The target was the DUF3558 domain-containing protein from Actinoplanes.

Target sequence: MRVRVITAALLIVLAGGCARGDVTTGAPAPVPARSGAPAPDVHDRWKSCDTAAPPSVDDWFTAGQDALGLPRLDDGFRPVAAIVCRVEMREVPGTGMVAIAEEVRADDLTALLSALRLPDEPATAEACTEELPLVPWLALVDRDGRWIRPGVPIDSCRKPRIEFRQAYGALVTTVVTSRRLPGR

Starting minibinder: MLITRREQREQERKLAELLRELFRDPNRFVTKTDSEGRLHFIKDTPDGTYYIVRNPYGTWGYRVRRR

Predicted structure:
Amino acid sequence: MRVRVITAALLIVLAGGCARGDVTTGAPAPVPARSGAPAPDVHDRWKSCDTAAPPSVDDWFTAGQDALGLPRLDDGFRPVAAIVCRVEMREVPGTGMVAIAEEVRADDLTALLSALRLPDEPATAEACTEELPLVPWLALVDRDGRWIRPGVPIDSCRKPRIEFRQAYGALVTTVVTSRRLPGR
Amino acid sequence: MLITRREQREQERKLAELLRELFRDPNRFVTKTDSEGRLHFIKDTPDGTYYIVRNPYGTWGYRVRRR
Repeated sequence: MRVRVITAALLIVLAGGCARGDVTTGAPAPVPARSGAPAPDVHDRWKSCDTAAPPSVDDWFTAGQDALGLPRLDDGFRPVAAIVCRVEMREVPGTGMVAIAEEVRADDLTALLSALRLPDEPATAEACTEELPLVPWLALVDRDGRWIRPGVPIDSCRKPRIEFRQAYGALVTTVVTSRRLPGR
Repeated sequence: MLITRREQREQERKLAELLRELFRDPNRFVTKTDSEGRLHFIKDTPDGTYYIVRNPYGTWGYRVRRR
């Protein structure tokens, strides 16, 4: 009984530490809301590009551009794979140039995840090159098959950062599905 | 550094149009291979010459040479 009374007094002192846990209410002026990005939306089990990406395959090559404004990857999502929904162009002997819709998977994400966690650069450039690199339609999938579309960091021209472009280009991919698009 | 942010947004819209055309009929574009083996799809328009290319990082991009 007496030890409990002493413990209760010590808990009151430790509860003072719990008041420290209320730092957000006692902290300095509110952090600007403009920079407070929410976590990415987590979707249920990944099925396919045909269900997740835009319904018209003709739009897949520009569908990734809104990722420049999506919520950034945080530590709350633990991806094990990346999926890309893309179109490739190939010359086929006897046929000519054909378009191929692909779902591809990459399992070594080390460089990609490092790049996706980089901060945005200040968007201070007033003049920019005419090159316009497209952002691919890219999803990250966790071990339970849940998935997100991660925000892609921007450079001073609001283009994808070079580190992302390099990491994406270095992905080792396997084709999950492919189909030749008609009339091409 | 050659274009403004407004011009950049206009280029994105034009690129989307060009990629839809390329997708529907790639053989309507002039195709050339550069010294690195990359395919370039080339279209002359009244506004200029458009060069659509697969970037070395696996993304699509384009350049324009305006008239």

Every structure here was computed, and every effect on binding was judged from a prediction model's rating of the interface, with nothing measured.

## Mutant 1

We begin in the binder's helix with Q11R+E12D, which ranked about the same as the start. Arg11 formed a salt bridge to the target's Glu130, which glutamine had only grazed, while the shorter Asp12 nearly let go of the target's Leu132. The gain and the loss may have cancelled, and the starting design remained the running best.

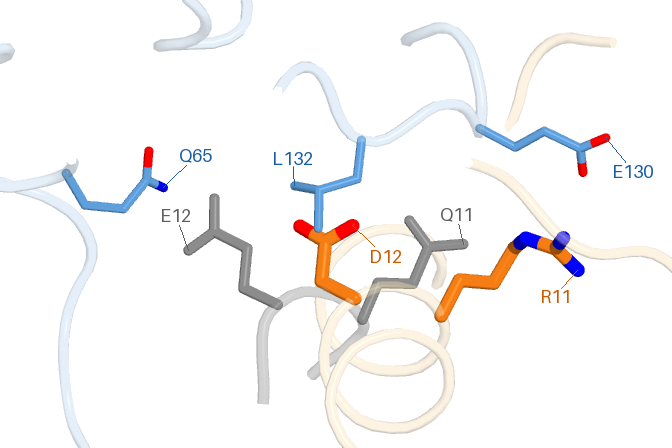
Q11R+E12D near the target's Gln65, Glu130 and Leu132, with old side chains in gray, new ones in orange and target residues in blue. Throughout, dashed lines are the polar contacts of just the one model drawn; the discussion ignores those that don't recur across predictions.

## Mutant 2

With L19G+L22W+W60F, predicted affinity hardly moved. In the helix, Gly19 traded leucine's contact with target Phe61 for a backbone hydrogen bond to the target's own Trp60, which the bulkier binder Trp22 also reached. The binder's fourth strand set Phe60 against target Glu131 and gained backbone bonds to target Leu132 and Leu134, perhaps offsetting the lost packing. None of the edits was kept.

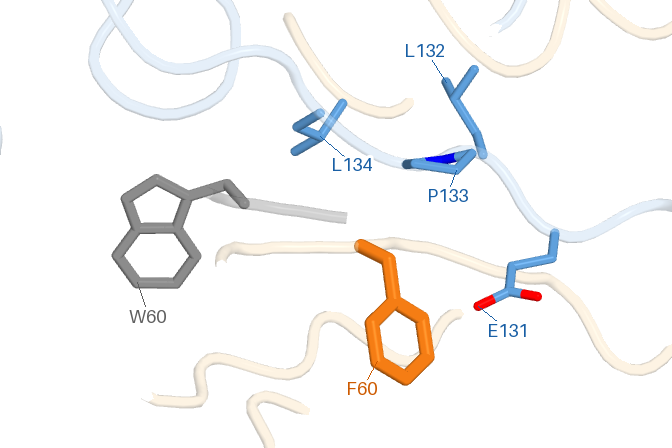
W60F beside target residues Glu131 to Leu134, with the old binder laid onto the new pose.

## Mutant 3

Next came I3W+F41L, whose predicted effect was neutral. In the binder's N-terminal loop, Trp3 kept isoleucine's backbone bond to target Cys128 and added a hydrogen bond to target Glu130. On the second strand, Leu41 lay against the target's Met89 and Met97, just as phenylalanine had. The pair seemed tolerated, but the running best stood.

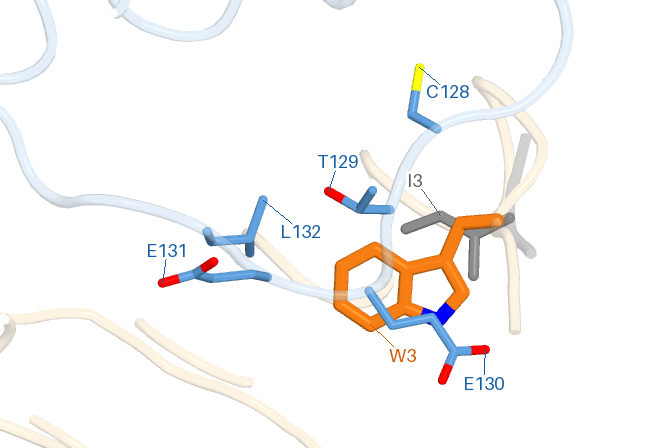
I3W alongside the target stretch from Cys128 to Leu132.

## Mutant 4

L19I+Y57M also ranked level with the running best and was set aside. In the helix, Ile19 preserved leucine's hydrophobic contact with target Phe61. In the loop before the fourth strand, Met57 gave up tyrosine's contacts with the target's Ile162 and Arg165 but met its Gly169, apparently an even exchange.

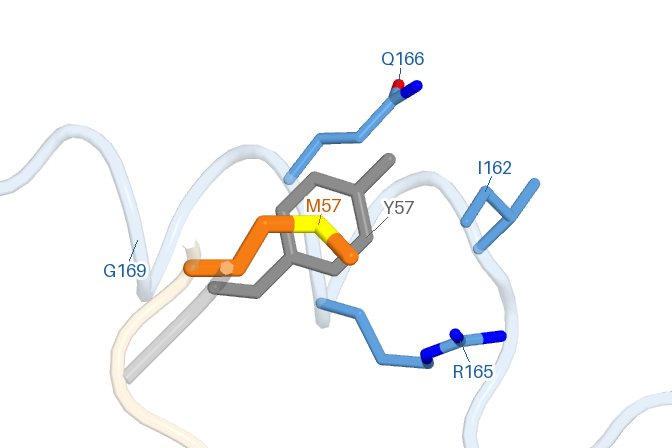
Y57M among the target's Ile162, Arg165, Gln166 and Gly169.

## Mutant 5

The loop edits R28S+G58V left predicted affinity essentially unchanged. Binder position 28 had no lasting contact with the target either way, and position 58 went from brushing target Tyr168 to brushing target Gly169. The pose shifted, but these positions probably contributed little, and neither edit was retained.

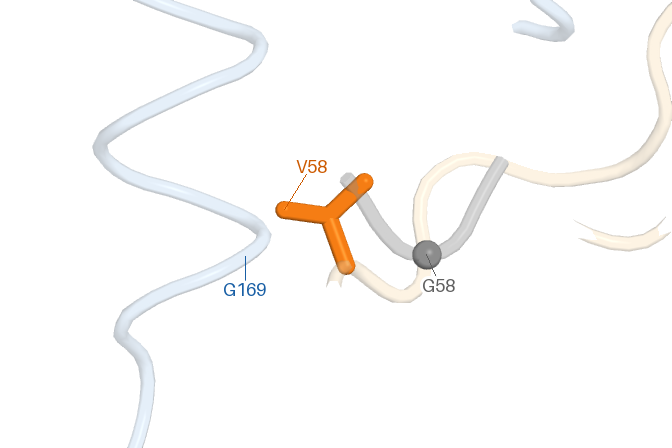
G58V near target Gly169, with the old binder superimposed on the new pose.

## Mutant 6

M1L+I3Q+L39W was neither superior nor inferior by the score. The binder's first residue stayed at the fringe, and Gln3 lost the backbone bond to target Cys128. Meanwhile, Trp39 on the second strand settled against the target's Met89 and Met97, which leucine had scarcely reached. That may have compensated, and the start was still the running best.

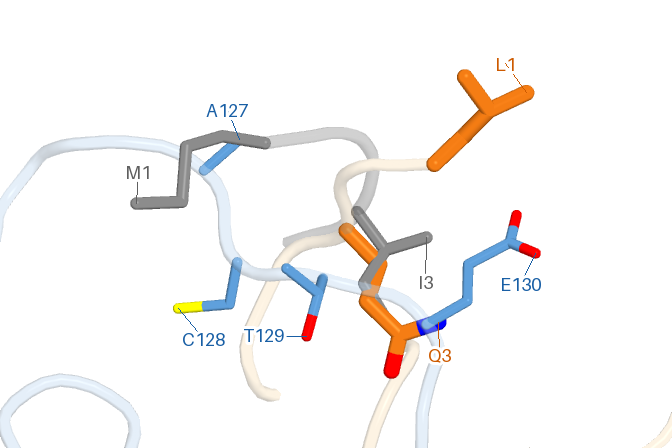
M1L+I3Q beside target residues Ala127 to Glu130.

## Mutant 7

Now consider Q11L+T59W, which ranked far better. On the binder's fourth strand, Thr59 had only skimmed the target. Trp59 nestled among the target's Phe61, Glu88, Met89 and Leu134, and hydrogen bonded to the backbone of its Val87 and Leu134. In the helix, Leu11 made firmer contact with target Glu130.

A large indole filling a mostly hydrophobic hollow seemed the likelier explanation, although neither edit was tested alone. Both went into the new running best.

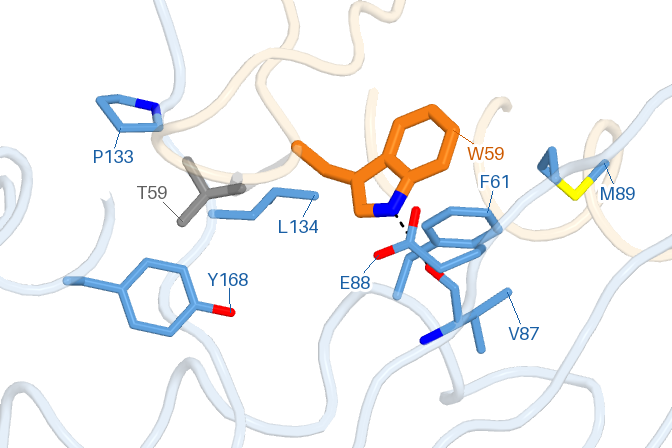
T59W with target residues including Phe61, Val87, Met89 and Leu134.

## Mutant 8

G61N+R63F+R65Y, all on the fourth strand, decreased predicted affinity sharply. Binder Gly61 had paired its backbone with target Leu132, and binder Arg63 and Arg65 had formed salt bridges to target Glu130. The uncharged replacements lost these links and the pose moved, suggesting that the strand had been holding the binder in register. The edits were dropped.

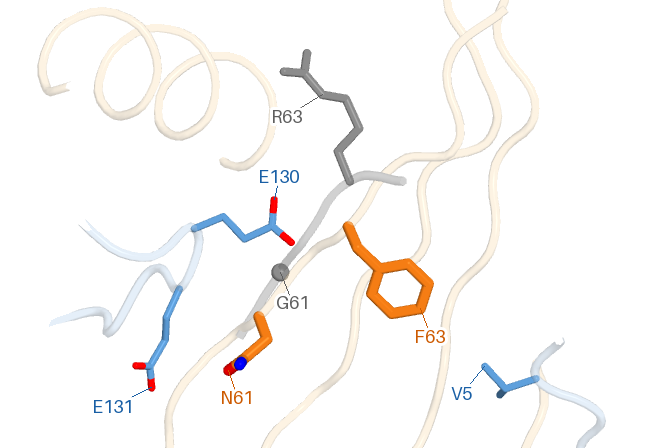
G61N+R63F near the target's Val5, Glu130 and Glu131, with the old binder overlaid on the new pose.

## Mutant 9

For I3W+F41W+R65E, the predicted effect was negative, so the running best stayed. This time binder Trp3 lost the backbone bond to target Cys128, while Trp41 kept target Met89 but lost Met97. Binder Glu65 gave up the salt bridge to target Glu130, as we would expect when an acid replaces a base. Any of these losses could have mattered.

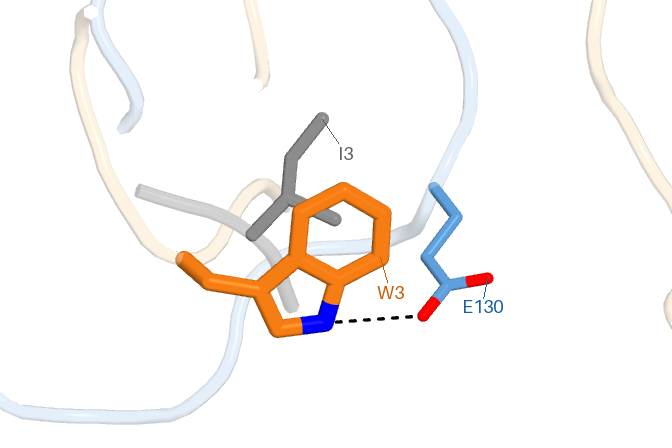
I3W next to target Glu130, with the old binder placed on the new pose.

## Mutant 10

R20P+F23V+F41Y was superior by the score and became the running best. In the helix, Phe23 had spread across the target's Val57, Trp60, Phe61, Ala99 and Leu181, whereas the compact Val23 sat against its Asp58, Phe61 and Val87. Binder Pro20 still touched target Asp58, and Tyr41 still met the target's Met89 and Met97.

Just past the helix, Pro26 and Asn27 gained contacts with target Val98 and Met97. Perhaps a smaller residue at 23 let that loop settle closer, but the edits were not separated.

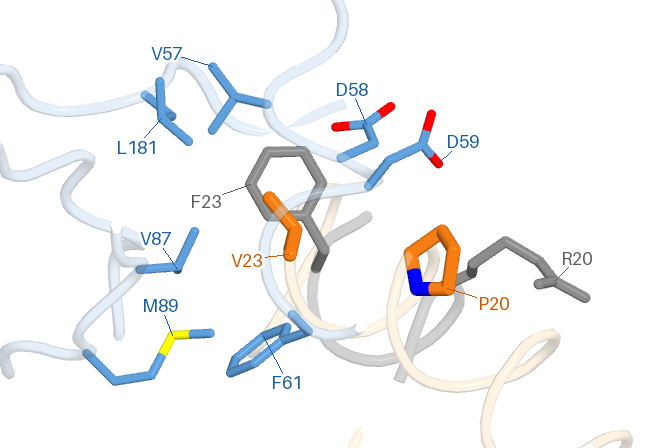
R20P+F23V facing target residues including Asp58, Phe61, Val87 and Leu181.

## Mutant 11

Then came V23L+Y57F, which ranked far worse and was discarded. Binder Leu23 kept valine's partners and also reached the target's Val57 and Leu181, while binder Phe57, lacking tyrosine's hydroxyl, lost target Arg165. The contacts did not readily explain so large a drop, especially as the mutant carrying Met57 had lost Arg165 without penalty.

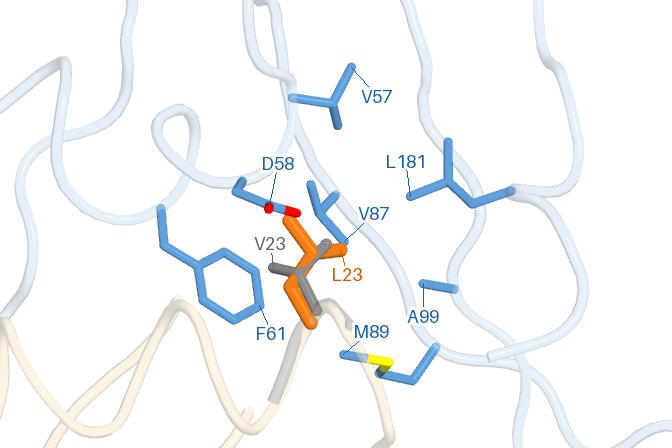
V23L amid target residues including Val57, Phe61, Val87 and Leu181.

## Mutant 12

P26W+G61L had a strongly negative predicted effect, and neither edit survived. In the loop after the helix, Trp26 gained a hydrogen bond to the backbone of target Met97 but lost target Val98. Binder Leu61 kept its backbone bond to target Leu132. However, binder Leu22 came away from the target's Phe61 and Met89, so the added bulk may have unseated the helix.

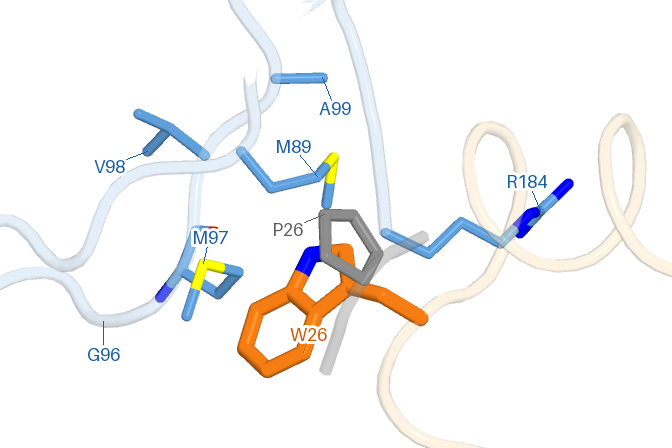
P26W by the target's Met89, Gly96 to Ala99, and Arg184.

## Mutant 13

Predicted affinity fell steeply with L11D+V23R+G61W, leaving the running best in place. Binder Asp11 lost leucine's faint contacts, possibly repelled by target Glu130. Binder Arg23 gained a salt bridge to target Asp58 but left target Val87, and Trp61 leaned on target Leu132, while the helix lost contacts at Leu19, Leu22 and Arg24.

Notice that every mutant replacing binder Gly61 fared far worse. That hinted at little room for a side chain, though other edits always came along.

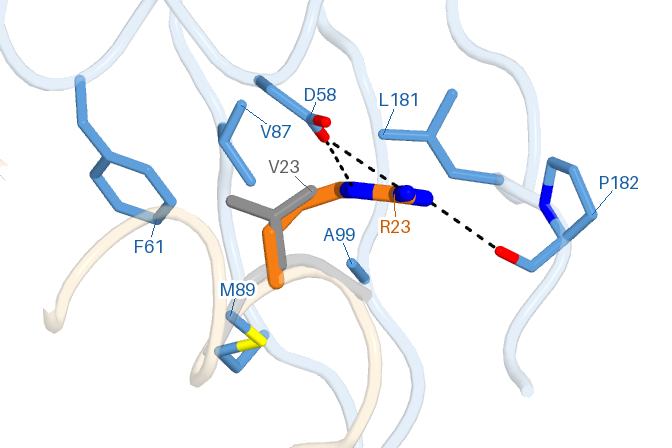
V23R with target neighbours including Asp58, Phe61, Leu181 and Pro182.

## Mutant 14

Q8Y+P20L+Y57Q proved inferior by the score and was not kept. In the helix, Gln8 had hydrogen bonded to the backbone of target Cys157, whereas Tyr8 rested against the target's Leu132 and Lys159. Binder Leu20 still met target Asp58, and Gln57 held target Arg165 but lost Gln166. The new packing may have been a poor substitute for a well-placed polar bond.

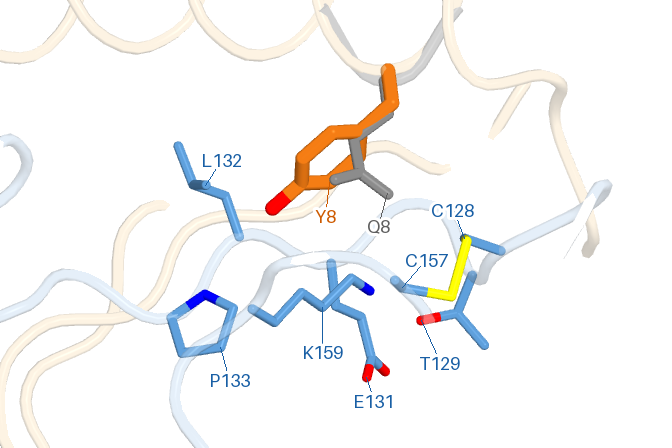
Q8Y near target residues including Leu132, Cys157 and Lys159.

## Mutant 15

Near the binder's N-terminus, I3F+R5M ranked worse. Met5 removed a positive charge close to target Arg158, which sounds helpful. But Phe3 lost the backbone bond to target Cys128, and neighbouring Leu2 slipped off the target's Cys128 and Thr129. A looser terminus was only a tentative explanation, since the mutant with Gln3 had lost that bond at no cost. Both edits were left behind.

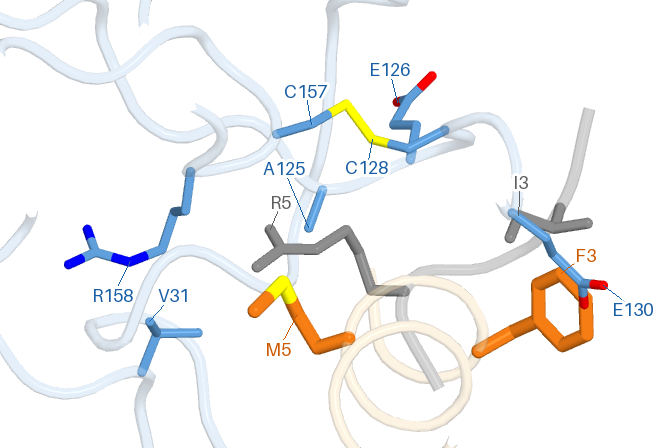
I3F+R5M with target residues including Cys128, Glu130 and Arg158.

## Mutant 16

With L15V+N27E, predicted affinity decreased, and the running best held. The shorter Val15 in the helix still touched target Leu132. In the following loop, Asn27 had lain against target Met97 and hydrogen bonded to its backbone, but Glu27 found no stable partner. Glutamate lacks asparagine's amide donor, which may account for part of the decline.

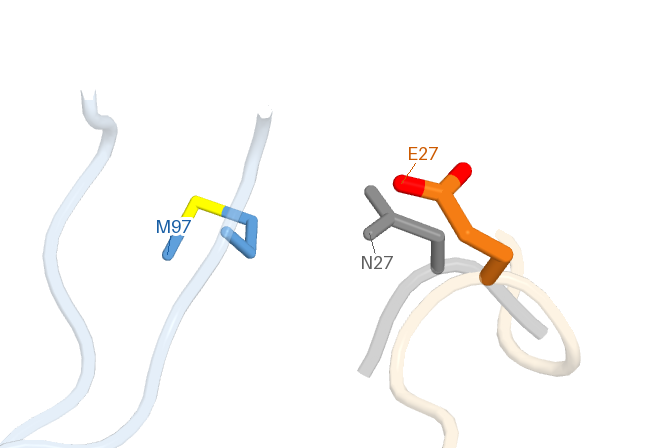
N27E beside target Met97, with the old binder aligned to the new pose.

## Mutant 17

P20R+Y41F+Y57D increased predicted affinity, and all three edits were carried forward. Binder Asp57 formed a salt bridge with target Arg165, which tyrosine had merely rested against. Arg20, back in place of a proline ill suited to helices, paired with target Asp59, and Phe41 kept the target's Met89 and Met97. Better charge matching plausibly helped, though no single edit could take the credit.

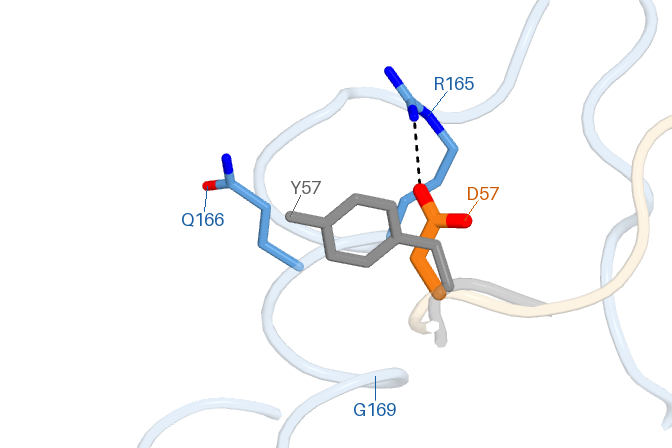
Y57D opposite the target's Arg165, Gln166 and Gly169.

## Mutant 18

The predicted effect of R5Y+R54L+R65F was negative, so it was not adopted. In the helix, Tyr5 went from arginine's glancing contacts to lying against the target's Val31 and Arg158. On the strands, Leu54 and Phe65 forfeited salt bridges to target Glu88 and Glu130, respectively. Those losses probably outweighed the new packing.

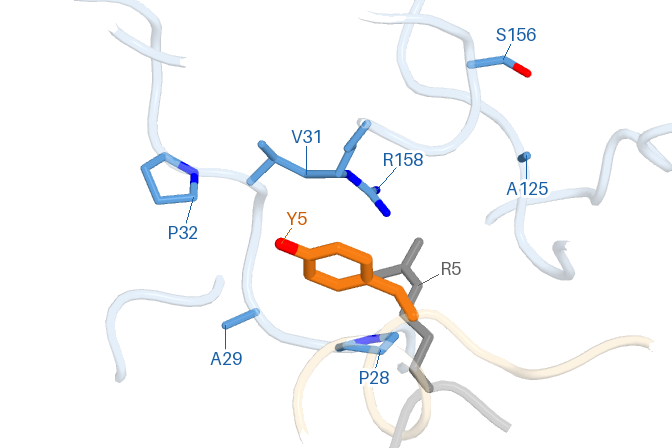
R5Y near target residues including Val31, Ala125 and Arg158.

## What the predictions favored

The overall best was mutant 17, which differed from the start by Q11L+F23V+Y57D+T59W. It ranked far better than the start, and its interface was predicted with confidence.

Final sequence: MLITRREQRELERKLAELLRELVRDPNRFVTKTDSEGRLHFIKDTPDGTYYIVRNPDGWWGYRVRRR

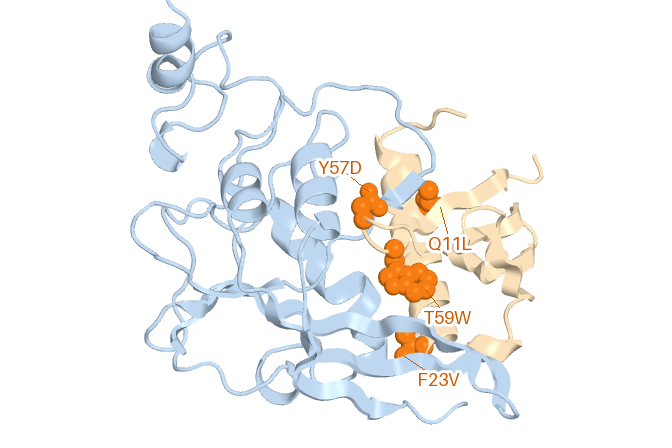
The whole final complex, with the target in pale blue, the binder in pale orange and side chains that differ from the start as orange spheres.

So what did this target want? Edits always came in groups, so the answer for each position was an inference. Above all, the predictions favored a binder strand paired with the backbone of the target's Leu132 and Leu134, with tryptophan at binder position 59 reaching the target's Phe61 and Met89, and glycine at binder position 61.

On the helix, they favored leucines at 15, 19 and 22 and a compact valine at 23, covering the target's Leu132, Phe61 and Val87. Binder Pro26 and Phe41 covered the target's Met89 and Met97, while the amides of binder Gln8 and Asn27 bonded to target backbone. Around this core, complementary charges did well: binder Asp57 against target Arg165, and binder arginines at 20, 24, 54, 63 and 65 against the target's Asp58, Asp59, Glu88 and Glu130.

The changes to avoid, by these predictions, were adding a side chain at binder position 61, enlarging Val23 or Pro26, and stripping the amides or strand arginines that had partners on the target.